Biochemist: The target is a tetratricopeptide repeat protein from sulfur-oxidizing symbionts: MLKKMTLDELKAELNAINSSDNHTRKIEICTQILELIPEEAKDDKFKAFNDRGSTYANLGEYQKAINDYYQSIQ

The starting antibody Fv, numbered sequentially along each chain, is: VH: EVQLVESGGVVVQPGGSLRLSCAASGFTIISYSTSWVRQAPGKGLEWVSLIGRYGDTTYYADSVKGRFTISRDNSKNSLYLQMSSLRAEDTALYYCASTYDVRTRGYSYRKDVWGKGTTVTVSS VL: DIQMTQSPSSLSASVGDRVTITCQASQVIDRWLNWYQQKPGKAPKLLIYDASNLHTGVPSRFSGSGSGTDFTFTISSLQPEDIATYYCQQDDYYPLTFGPGTKVDIK

Co-folded model of the target and the binder:
């Protein structure tokens, strides 16, 4: 079973692991944040795509990183 | 008029494959997650699968995991369920349901759109 | 998987009666429970989300309450158009799970 976290819980965990090397968990959290933010919350959307893109870049997943950076500015 | 229209349901033999489609009109699926929910004749509702807004996340019921694949094509405003290794217990009316869902500590909001369903019959 | 139960499995009531349906989860799901109405031959319709929030356009005679594992759905004054089967659904864990349904009829 996989628990559906609230947006507040996800943001808190992301802050807690922000400086860690847990790239897999950062990607999971950012992905879940993107599923839950309101359509009009442009700042939250930008931050989540940008953070996930940076994490993909750190993993060498450059096409995924580029796609996320592109989505962050839409 | 906001609607979802499922298609592709037919009679198929056990072990067979089938692709269901779900086409949205009157709204765009971009901000919506989408589920397939099925209902066997005379039975209750069973959640089957969900795909997230961006297609990055997919989830499946244990009864279909490894046999069914959910997908989306935002350019066609459509969703799909690829079914394989079909069994008699997969016989059901299959609904497509799109959800816009916001869930925070102080606020939640939800809007559903449901189709009318498409019937899959798995029969030898 | 989280098992959902509902009580009663069916009921008959008169127009104007207060109807109460209960739903119980096999583990804590906070307030993340939805109620659906399904009329014969129709798709399910969301009535209540997250235990107590009325979905847009749903009449105020419908209400929900509860958190944790125990949830209640109430129709304050049953109307003829409320003949349906009512399902709860937990929305806290994947896989999502529905209750078995409660069939509501008019006497």
């Amino acid at each position: 079973m996989l628990k559906k976290m609230t947006l507040d819980e996800l943001k808190a965990e992301l802050n807690a692991i922000n400086s860690s090397d847990n790239h897999t968990r950062k990607i999971e959290i950012c992905t879940q944040i993107l599923e839950l933010i309101p359509e009009e919350a442009k700042d939250d959307k930008f931050k989540a795509f940008n953070d996930r893109g940076s994490t993909y870049a750190n993993l060498g997943e450059y096409q995924k990183a580029i796609n996320d950076y592109y989505q962050s500015i839409q | 008029e906001v609607q979802l229209v499922e298609s592709g349901g037919v009679v198929v033999q056990p072990g067979g494959s089938l692709r269901l489609s779900c086409a949205a009109s009157g709204f765009t699926i971009i901000s919506y997650s989408t589920s397939w929910v099925r209902q066997a004749p005379g039975k209750g509702l069973e959640w089957v699968s969900l795909i997230g807004r961006y297609g990055d996340t997919t989830y499946y019921a244990d009864s279909v995991k490894g046999r069914f694949t959910i997908s989306r094509d935002n350019s066609k405003n459509s969703l799909y369920l690829q079914m394989s290794s079909l069994r008699a217990e997969d016989t059901a009316l299959y609904y497509c349901a799109s959800t816009y869902d916001v869930r925070t500590r102080g606020y939640s909001y939800r809007k559903d759109v449901w189709g009318k369903g498409t019937t899959v019959t798995v029969s030898s | 998987d989280i098992q959902m139960t509902q009580s009663p499995s069916s009921l008959s009531a008169s127009v104007g009666d207060r109807v109460t349906i209960t739903c119980q989860a096999s583990q804590v799901i906070d307030r993340w429970l939805n109620w659906y109405q399904q009329k014969p031959g129709k798709a399910p319709k969301l009535l209540i989300y997250d235990a107590s929030n009325l979905h847009t356009g749903v009449p105020s005679r419908f209400s929900g309450s509860g958190s944790g594992t125990d949830f209640t759905f109430t129709i304050s004054s049953l109307q003829p158009e409320d003949i349906a089967t009512y399902y709860c659904q937990q929305d806290d864990y994947y896989p999502l799970t529905f209750g078995p349904g409660t069939k509501v009829d008019i006497k």

Structural biologist: All structures and effects described here are computed predictions, not measurements.

Biochemist: Say we combine heavy-chain R53S and T104Y with light-chain D92R. R53 hydrogen-bonds to the backbone of target L34, E35 and I37, T104 touches target L7, and D92 salt-bridges target K3. Gain, loss, or no real change?

Structural biologist: A predicted gain, making this the baseline. The pose shifts, and heavy-chain Y104 nestles against target L7, I37, P38, A41 and D44, hydrogen-bonding to D44. That broad contact may outweigh the lost bonds of heavy-chain R53 and the like charges of light-chain R92 and target K3, though the three mutations share the credit.

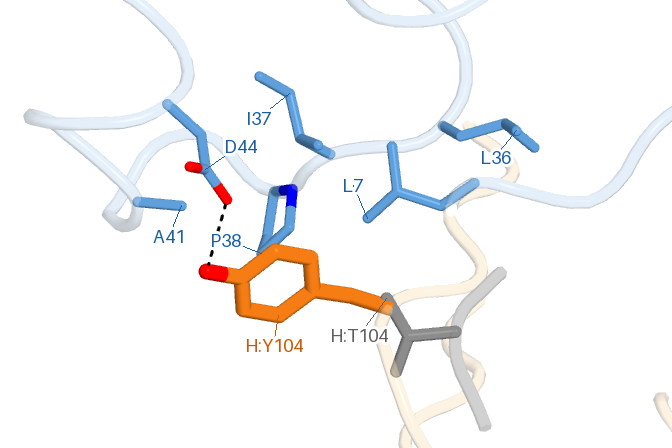
Heavy-chain T104Y near target L7, I37, P38 and D44, with the old binder overlaid on the new pose: old side chain gray, new orange, target residues blue. In every panel, a dashed line is a polar contact in that particular model; the discussion ignores those that don't recur across predictions.

Biochemist: Does heavy-chain Y104E, replacing the ring against target L7, I37 and P38, damage the interface?

Structural biologist: Yes, predicted binding suffers badly, and no reliable pose emerges. Glutamate probably suits neither that nonpolar patch nor the negative charge of target D44.

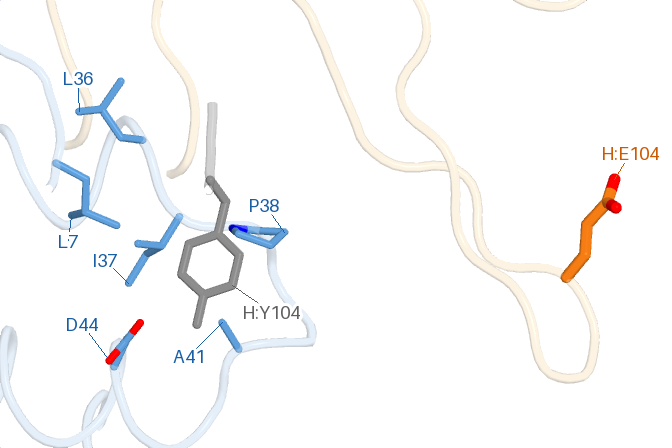
Heavy-chain Y104E overlaid on the baseline pose, near target L7, I37 and D44.

Biochemist: Heavy-chain Y59 touches target L2, heavy-chain R105 lies near target K11, and light-chain L96 has no steady contact. True or false: with Y59D, R105Q and L96F, predicted binding weakens.

Structural biologist: True, by a lot, and the binder cannot be placed confidently. Aspartate would be a poor partner for target L2, but any of the three could be responsible.

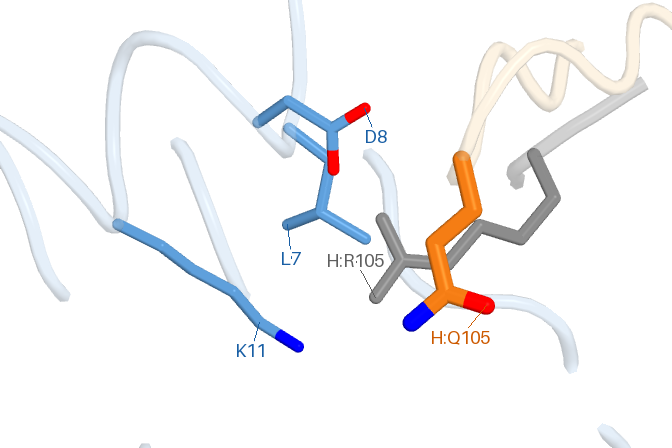
Heavy-chain R105Q near target L7, D8 and K11.

Biochemist: Heavy-chain Y54 rests on target L34 and F49, D56 grazes target K64, and Y104 covers the patch around target I37. With Y54L, D56V and Y104T, is the complex more or less stable?

Structural biologist: Far less stable in the prediction, with no dependable pose. Removing two aromatic rings at once plausibly costs too much packing.

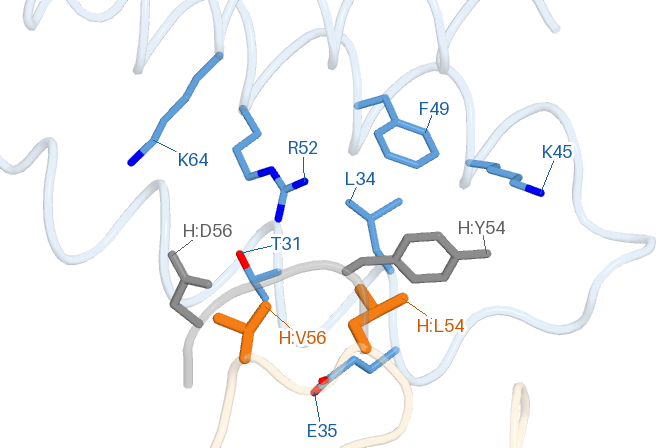
Heavy-chain Y54L and D56V near target L34, F49, R52 and K64.

Biochemist: Say we make heavy-chain R105K, changing the arginine near target K11, which is also positive. Gain, loss, or no change?

Structural biologist: A predicted gain, and this mutant becomes the baseline. The lysine forms a salt bridge with target D44. The binder keeps the same charge, so the benefit likely comes from placing it beside an opposite one.

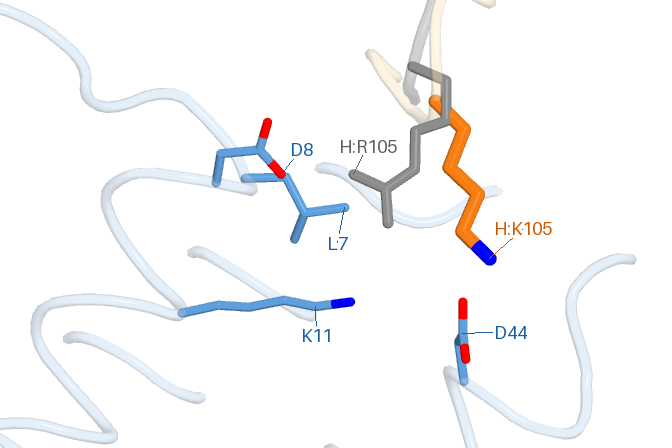
Heavy-chain R105K near target D8, K11 and D44.

Biochemist: Would heavy-chain Y104T alone hurt? The tyrosine still spans target L7, I37, P38, A41 and D44.

Structural biologist: Yes, predicted binding suffers greatly. Threonine touches only target L36, and heavy-chain V102 loses its hold on target L36 through P38. This isolates the tyrosine's value: threonine seems too short to cover the patch and reach target D44.

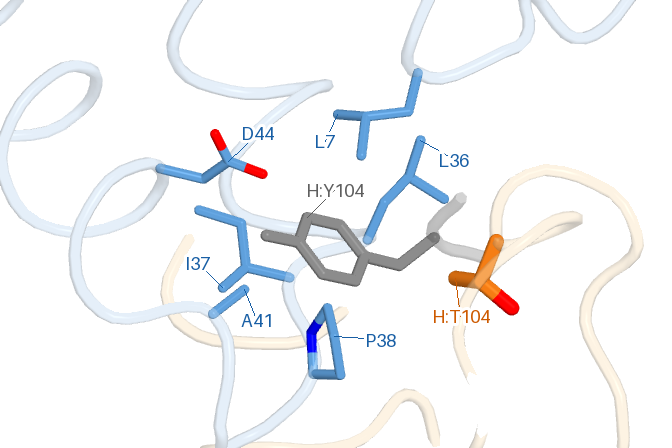
Heavy-chain Y104T near target L36, I37, P38 and D44.

Biochemist: Heavy-chain Y54 now hydrogen-bonds to target E39 and K45 besides touching L34 and F49. Heavy-chain Y59 and light-chain Y94 both contact target L2. True or false: Y54D, Y59F and Y94F together weaken predicted binding.

Structural biologist: True, severely, leaving no credible pose. The phenylalanines keep their rings, so I suspect heavy-chain D54, which gives up its ring and brings a negative charge near target E39. That remains an inference.

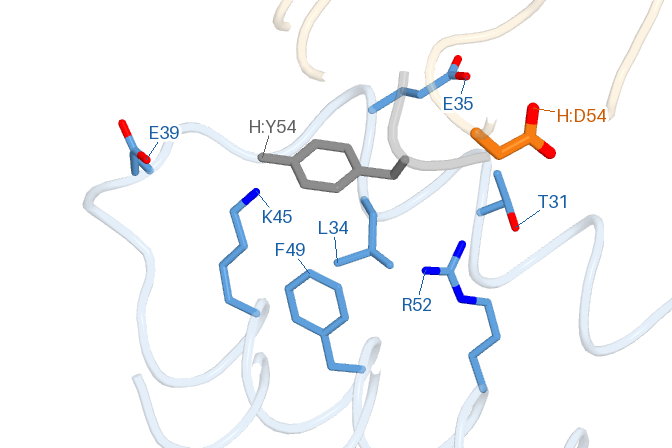
Heavy-chain Y54D near target L34, E39, K45 and F49.

Biochemist: Heavy-chain S53 just brushes target T31 and E35, heavy-chain Y104 occupies its patch, and light-chain Y93 lies along target M1, L2 and K3. Do S53R, Y104T and Y93G make the complex more or less stable?

Structural biologist: Much less stable, as modelled, and the placement is uncertain. Heavy-chain Y104T is costly by itself, and glycine leaves no side chain for the target's N-terminus. The restored arginine cannot be judged separately.

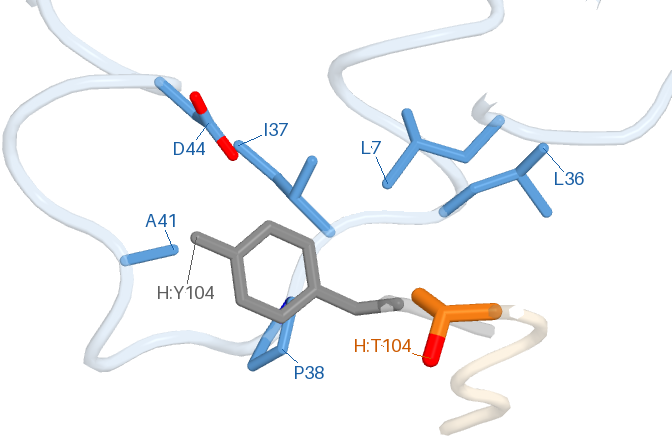
Heavy-chain Y104T near target L7, I37, P38 and D44.

Biochemist: Heavy-chain Y109 has no steady contact. Light-chain R92 touches target K3 and bonds to the K4 backbone, while light-chain Y94 pairs its backbone with target L2. With Y109E, R92D and Y94P, gain or loss?

Structural biologist: A large predicted loss. Light-chain D92 regains the salt bridge to target K3, and heavy-chain E109 makes no lasting contact. Light-chain P94 touches only target M1. Proline has no backbone NH to donate, which may explain the lost pairing with target L2 and perhaps the decline.

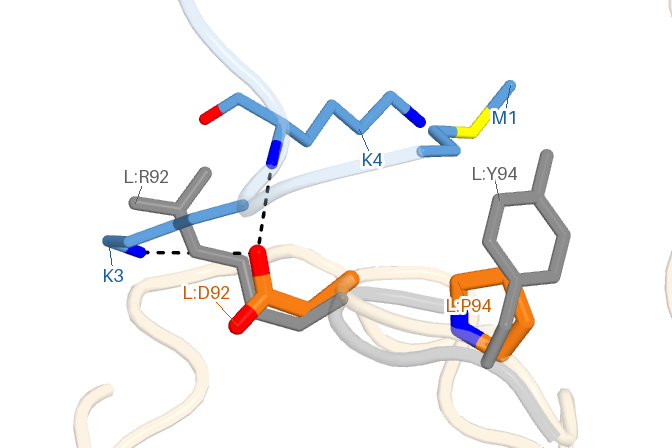
Light-chain R92D and Y94P near target M1, K3 and K4, with the old binder overlaid on the new pose.

Biochemist: Heavy-chain D101 only skims target E35. Does D101R damage the interface?

Structural biologist: Yes, predicted binding drops sharply, with no trustworthy pose. So faint a contact doesn't explain that. Perhaps the longer, oppositely charged side chain disturbs CDR-H3, the loop carrying heavy-chain Y104.

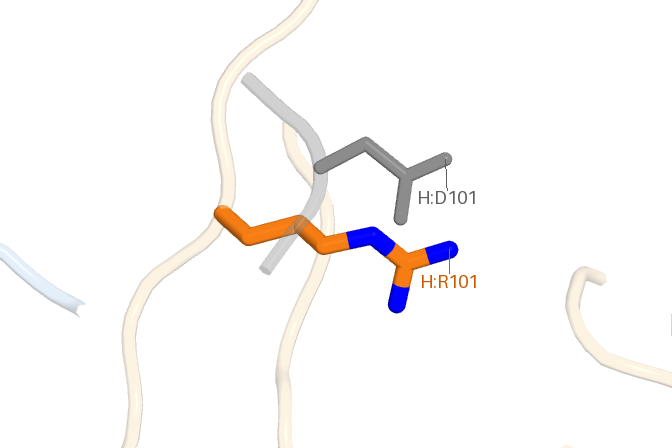
Heavy-chain D101R overlaid on the baseline pose, with no target residue close enough to draw.

Biochemist: Heavy-chain Y59 contacts target L2, heavy-chain Y104 the patch around target I37, and light-chain Y93 target M1 through K3. True or false: Y59V, Y104M and Y93D lower predicted affinity.

Structural biologist: True, substantially, and no convincing pose appears. Methionine is nonpolar but lacks tyrosine's flat ring and hydroxyl. Still, with three rings gone, the blame cannot be divided.

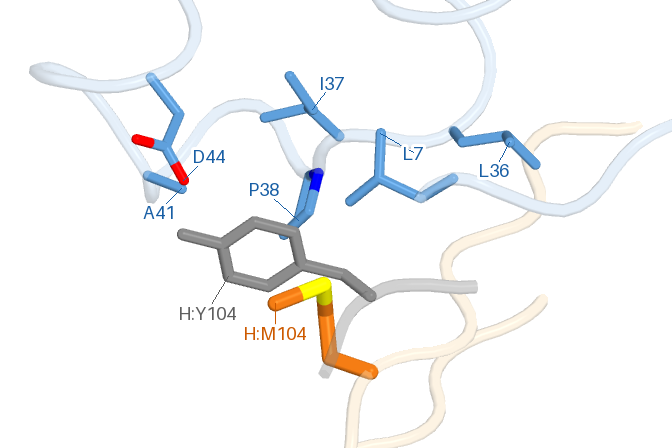
Heavy-chain Y104M overlaid on the baseline pose, near target L7, I37 and D44.

Biochemist: Heavy-chain S31 hydrogen-bonds to target E39, while D101 and Y107 graze target E35 and E40, respectively. With S31L, D101I and Y107H, is the complex more or less stable?

Structural biologist: Less stable, by prediction. Heavy-chain L31 touches target E39 without the hydrogen bond, I101 brushes target E35 and L36, and H107 has no steady partner. Heavy-chain Y100 also loses its bond to the target E39 backbone, so poorer polar pairing there may contribute.

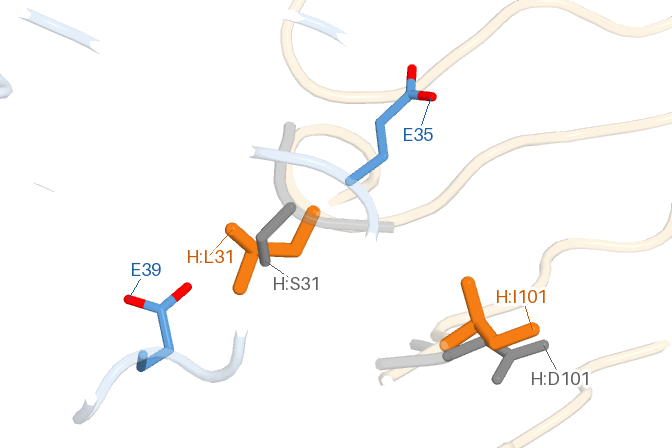
Heavy-chain D101I and S31L near target E35 and E39.

Biochemist: Say we make only light-chain Y93A, trimming the ring along target M1, L2 and K3. Gain, loss, or no change?

Structural biologist: A large predicted loss. Alanine reaches only target L2. Nearby, light-chain I2 lets go of target M1, and light-chain D91 loses its bond to target K4. The ring probably helps hold the whole N-terminal stretch in place.

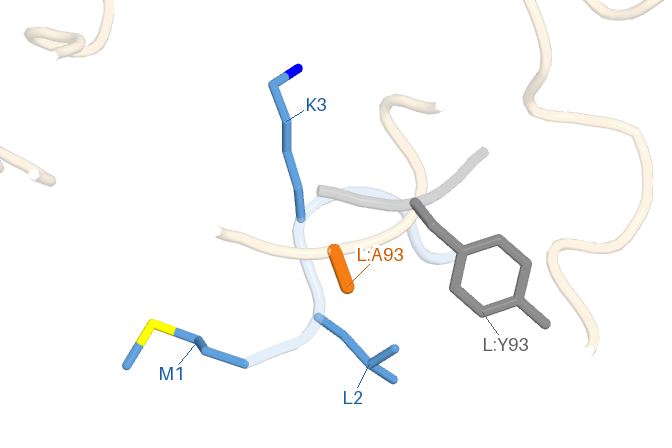
Light-chain Y93A near target M1, L2 and K3.

Biochemist: Heavy-chain S31 and Y54 both hydrogen-bond to target E39, and Y104 to target D44. Would S31A, Y54E and Y104I harm the interface?

Structural biologist: Yes, predicted binding suffers heavily, and the pose is unresolved. All three hydroxyls disappear, along with two rings, and the new glutamate may repel target E39. Their separate costs are unknown.

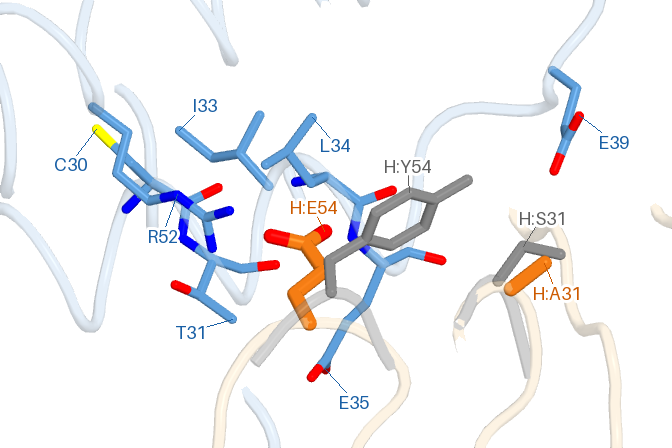
Heavy-chain Y54E and S31A overlaid on the baseline pose, near target L34, E35 and E39.

Biochemist: Heavy-chain Y104 and K105 both engage target D44, and light-chain R92 sits against target K3. True or false: Y104T, K105S and R92D weaken predicted binding.

Structural biologist: True, greatly, with no reliable placement. The heavy-chain mutations remove both partners of target D44, and any attraction between light-chain D92 and target K3 apparently cannot compensate.

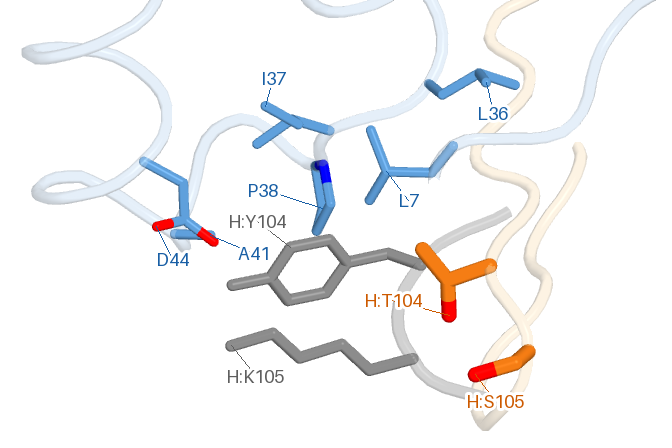
Heavy-chain Y104T and K105S overlaid on the baseline pose, near target L7, I37 and D44.

Biochemist: Light-chain Y94 pairs with the target L2 backbone and rests on target L2 and K4. With Y94L, is the complex more or less stable?

Structural biologist: Less stable in the prediction. Leucine keeps those same contacts, so they don't explain the loss. Light-chain Y93 does slip off target L2, suggesting that the ring at 94 helps position its neighbor.

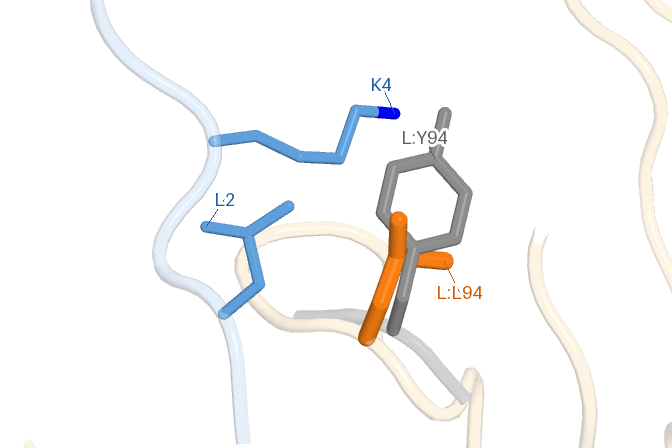
Light-chain Y94L near target L2 and K4.

Biochemist: Which design comes out best overall?

Structural biologist: The one with heavy-chain R53S, T104Y and R105K plus light-chain D92R. Its modelled interface is confident, and it is predicted to bind far better than the start: VH: EVQLVESGGVVVQPGGSLRLSCAASGFTIISYSTSWVRQAPGKGLEWVSLIGSYGDTTYYADSVKGRFTISRDNSKNSLYLQMSSLRAEDTALYYCASTYDVRYKGYSYRKDVWGKGTTVTVSS VL: DIQMTQSPSSLSASVGDRVTITCQASQVIDRWLNWYQQKPGKAPKLLIYDASNLHTGVPSRFSGSGSGTDFTFTISSLQPEDIATYYCQQDRYYPLTFGPGTKVDIK

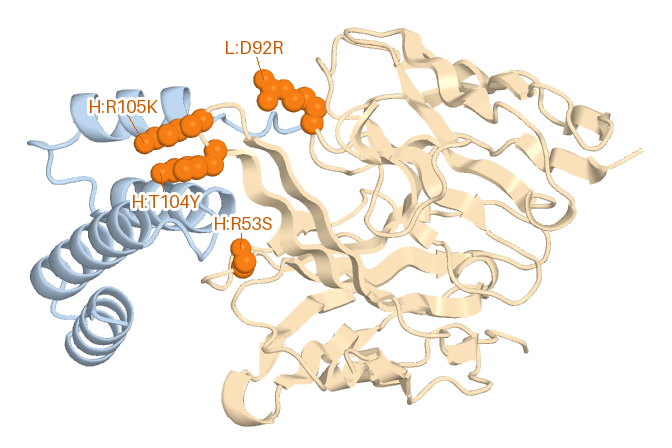
The final complex, with the target pale blue, the binder pale orange and side chains that differ from the start as orange spheres.

Biochemist: So what does this target want from a binder?

Structural biologist: The predictions favor tyrosine at heavy-chain 104, covering target L7, I37, P38 and A41 and bonding to D44, with lysine at heavy-chain 105 sharing that aspartate. They also favor tyrosines at light-chain 93 and 94 along target M1 through K4, where light-chain 92 and 94 pair backbone to backbone with the target.

Heavy-chain Y54 against target L34 and F49, Y59 against target L2, and the S31 hydroxyl at target E39 also look worth keeping, although they change only in combination with other mutations.

The predictions disfavor threonine or glutamate at heavy-chain 104, arginine at heavy-chain 101, alanine at light-chain 93, and leucine or probably proline at light-chain 94. Overall, they favor preserving aromatic packing and backbone bonds, and a new salt bridge does not appear to make up for losing them.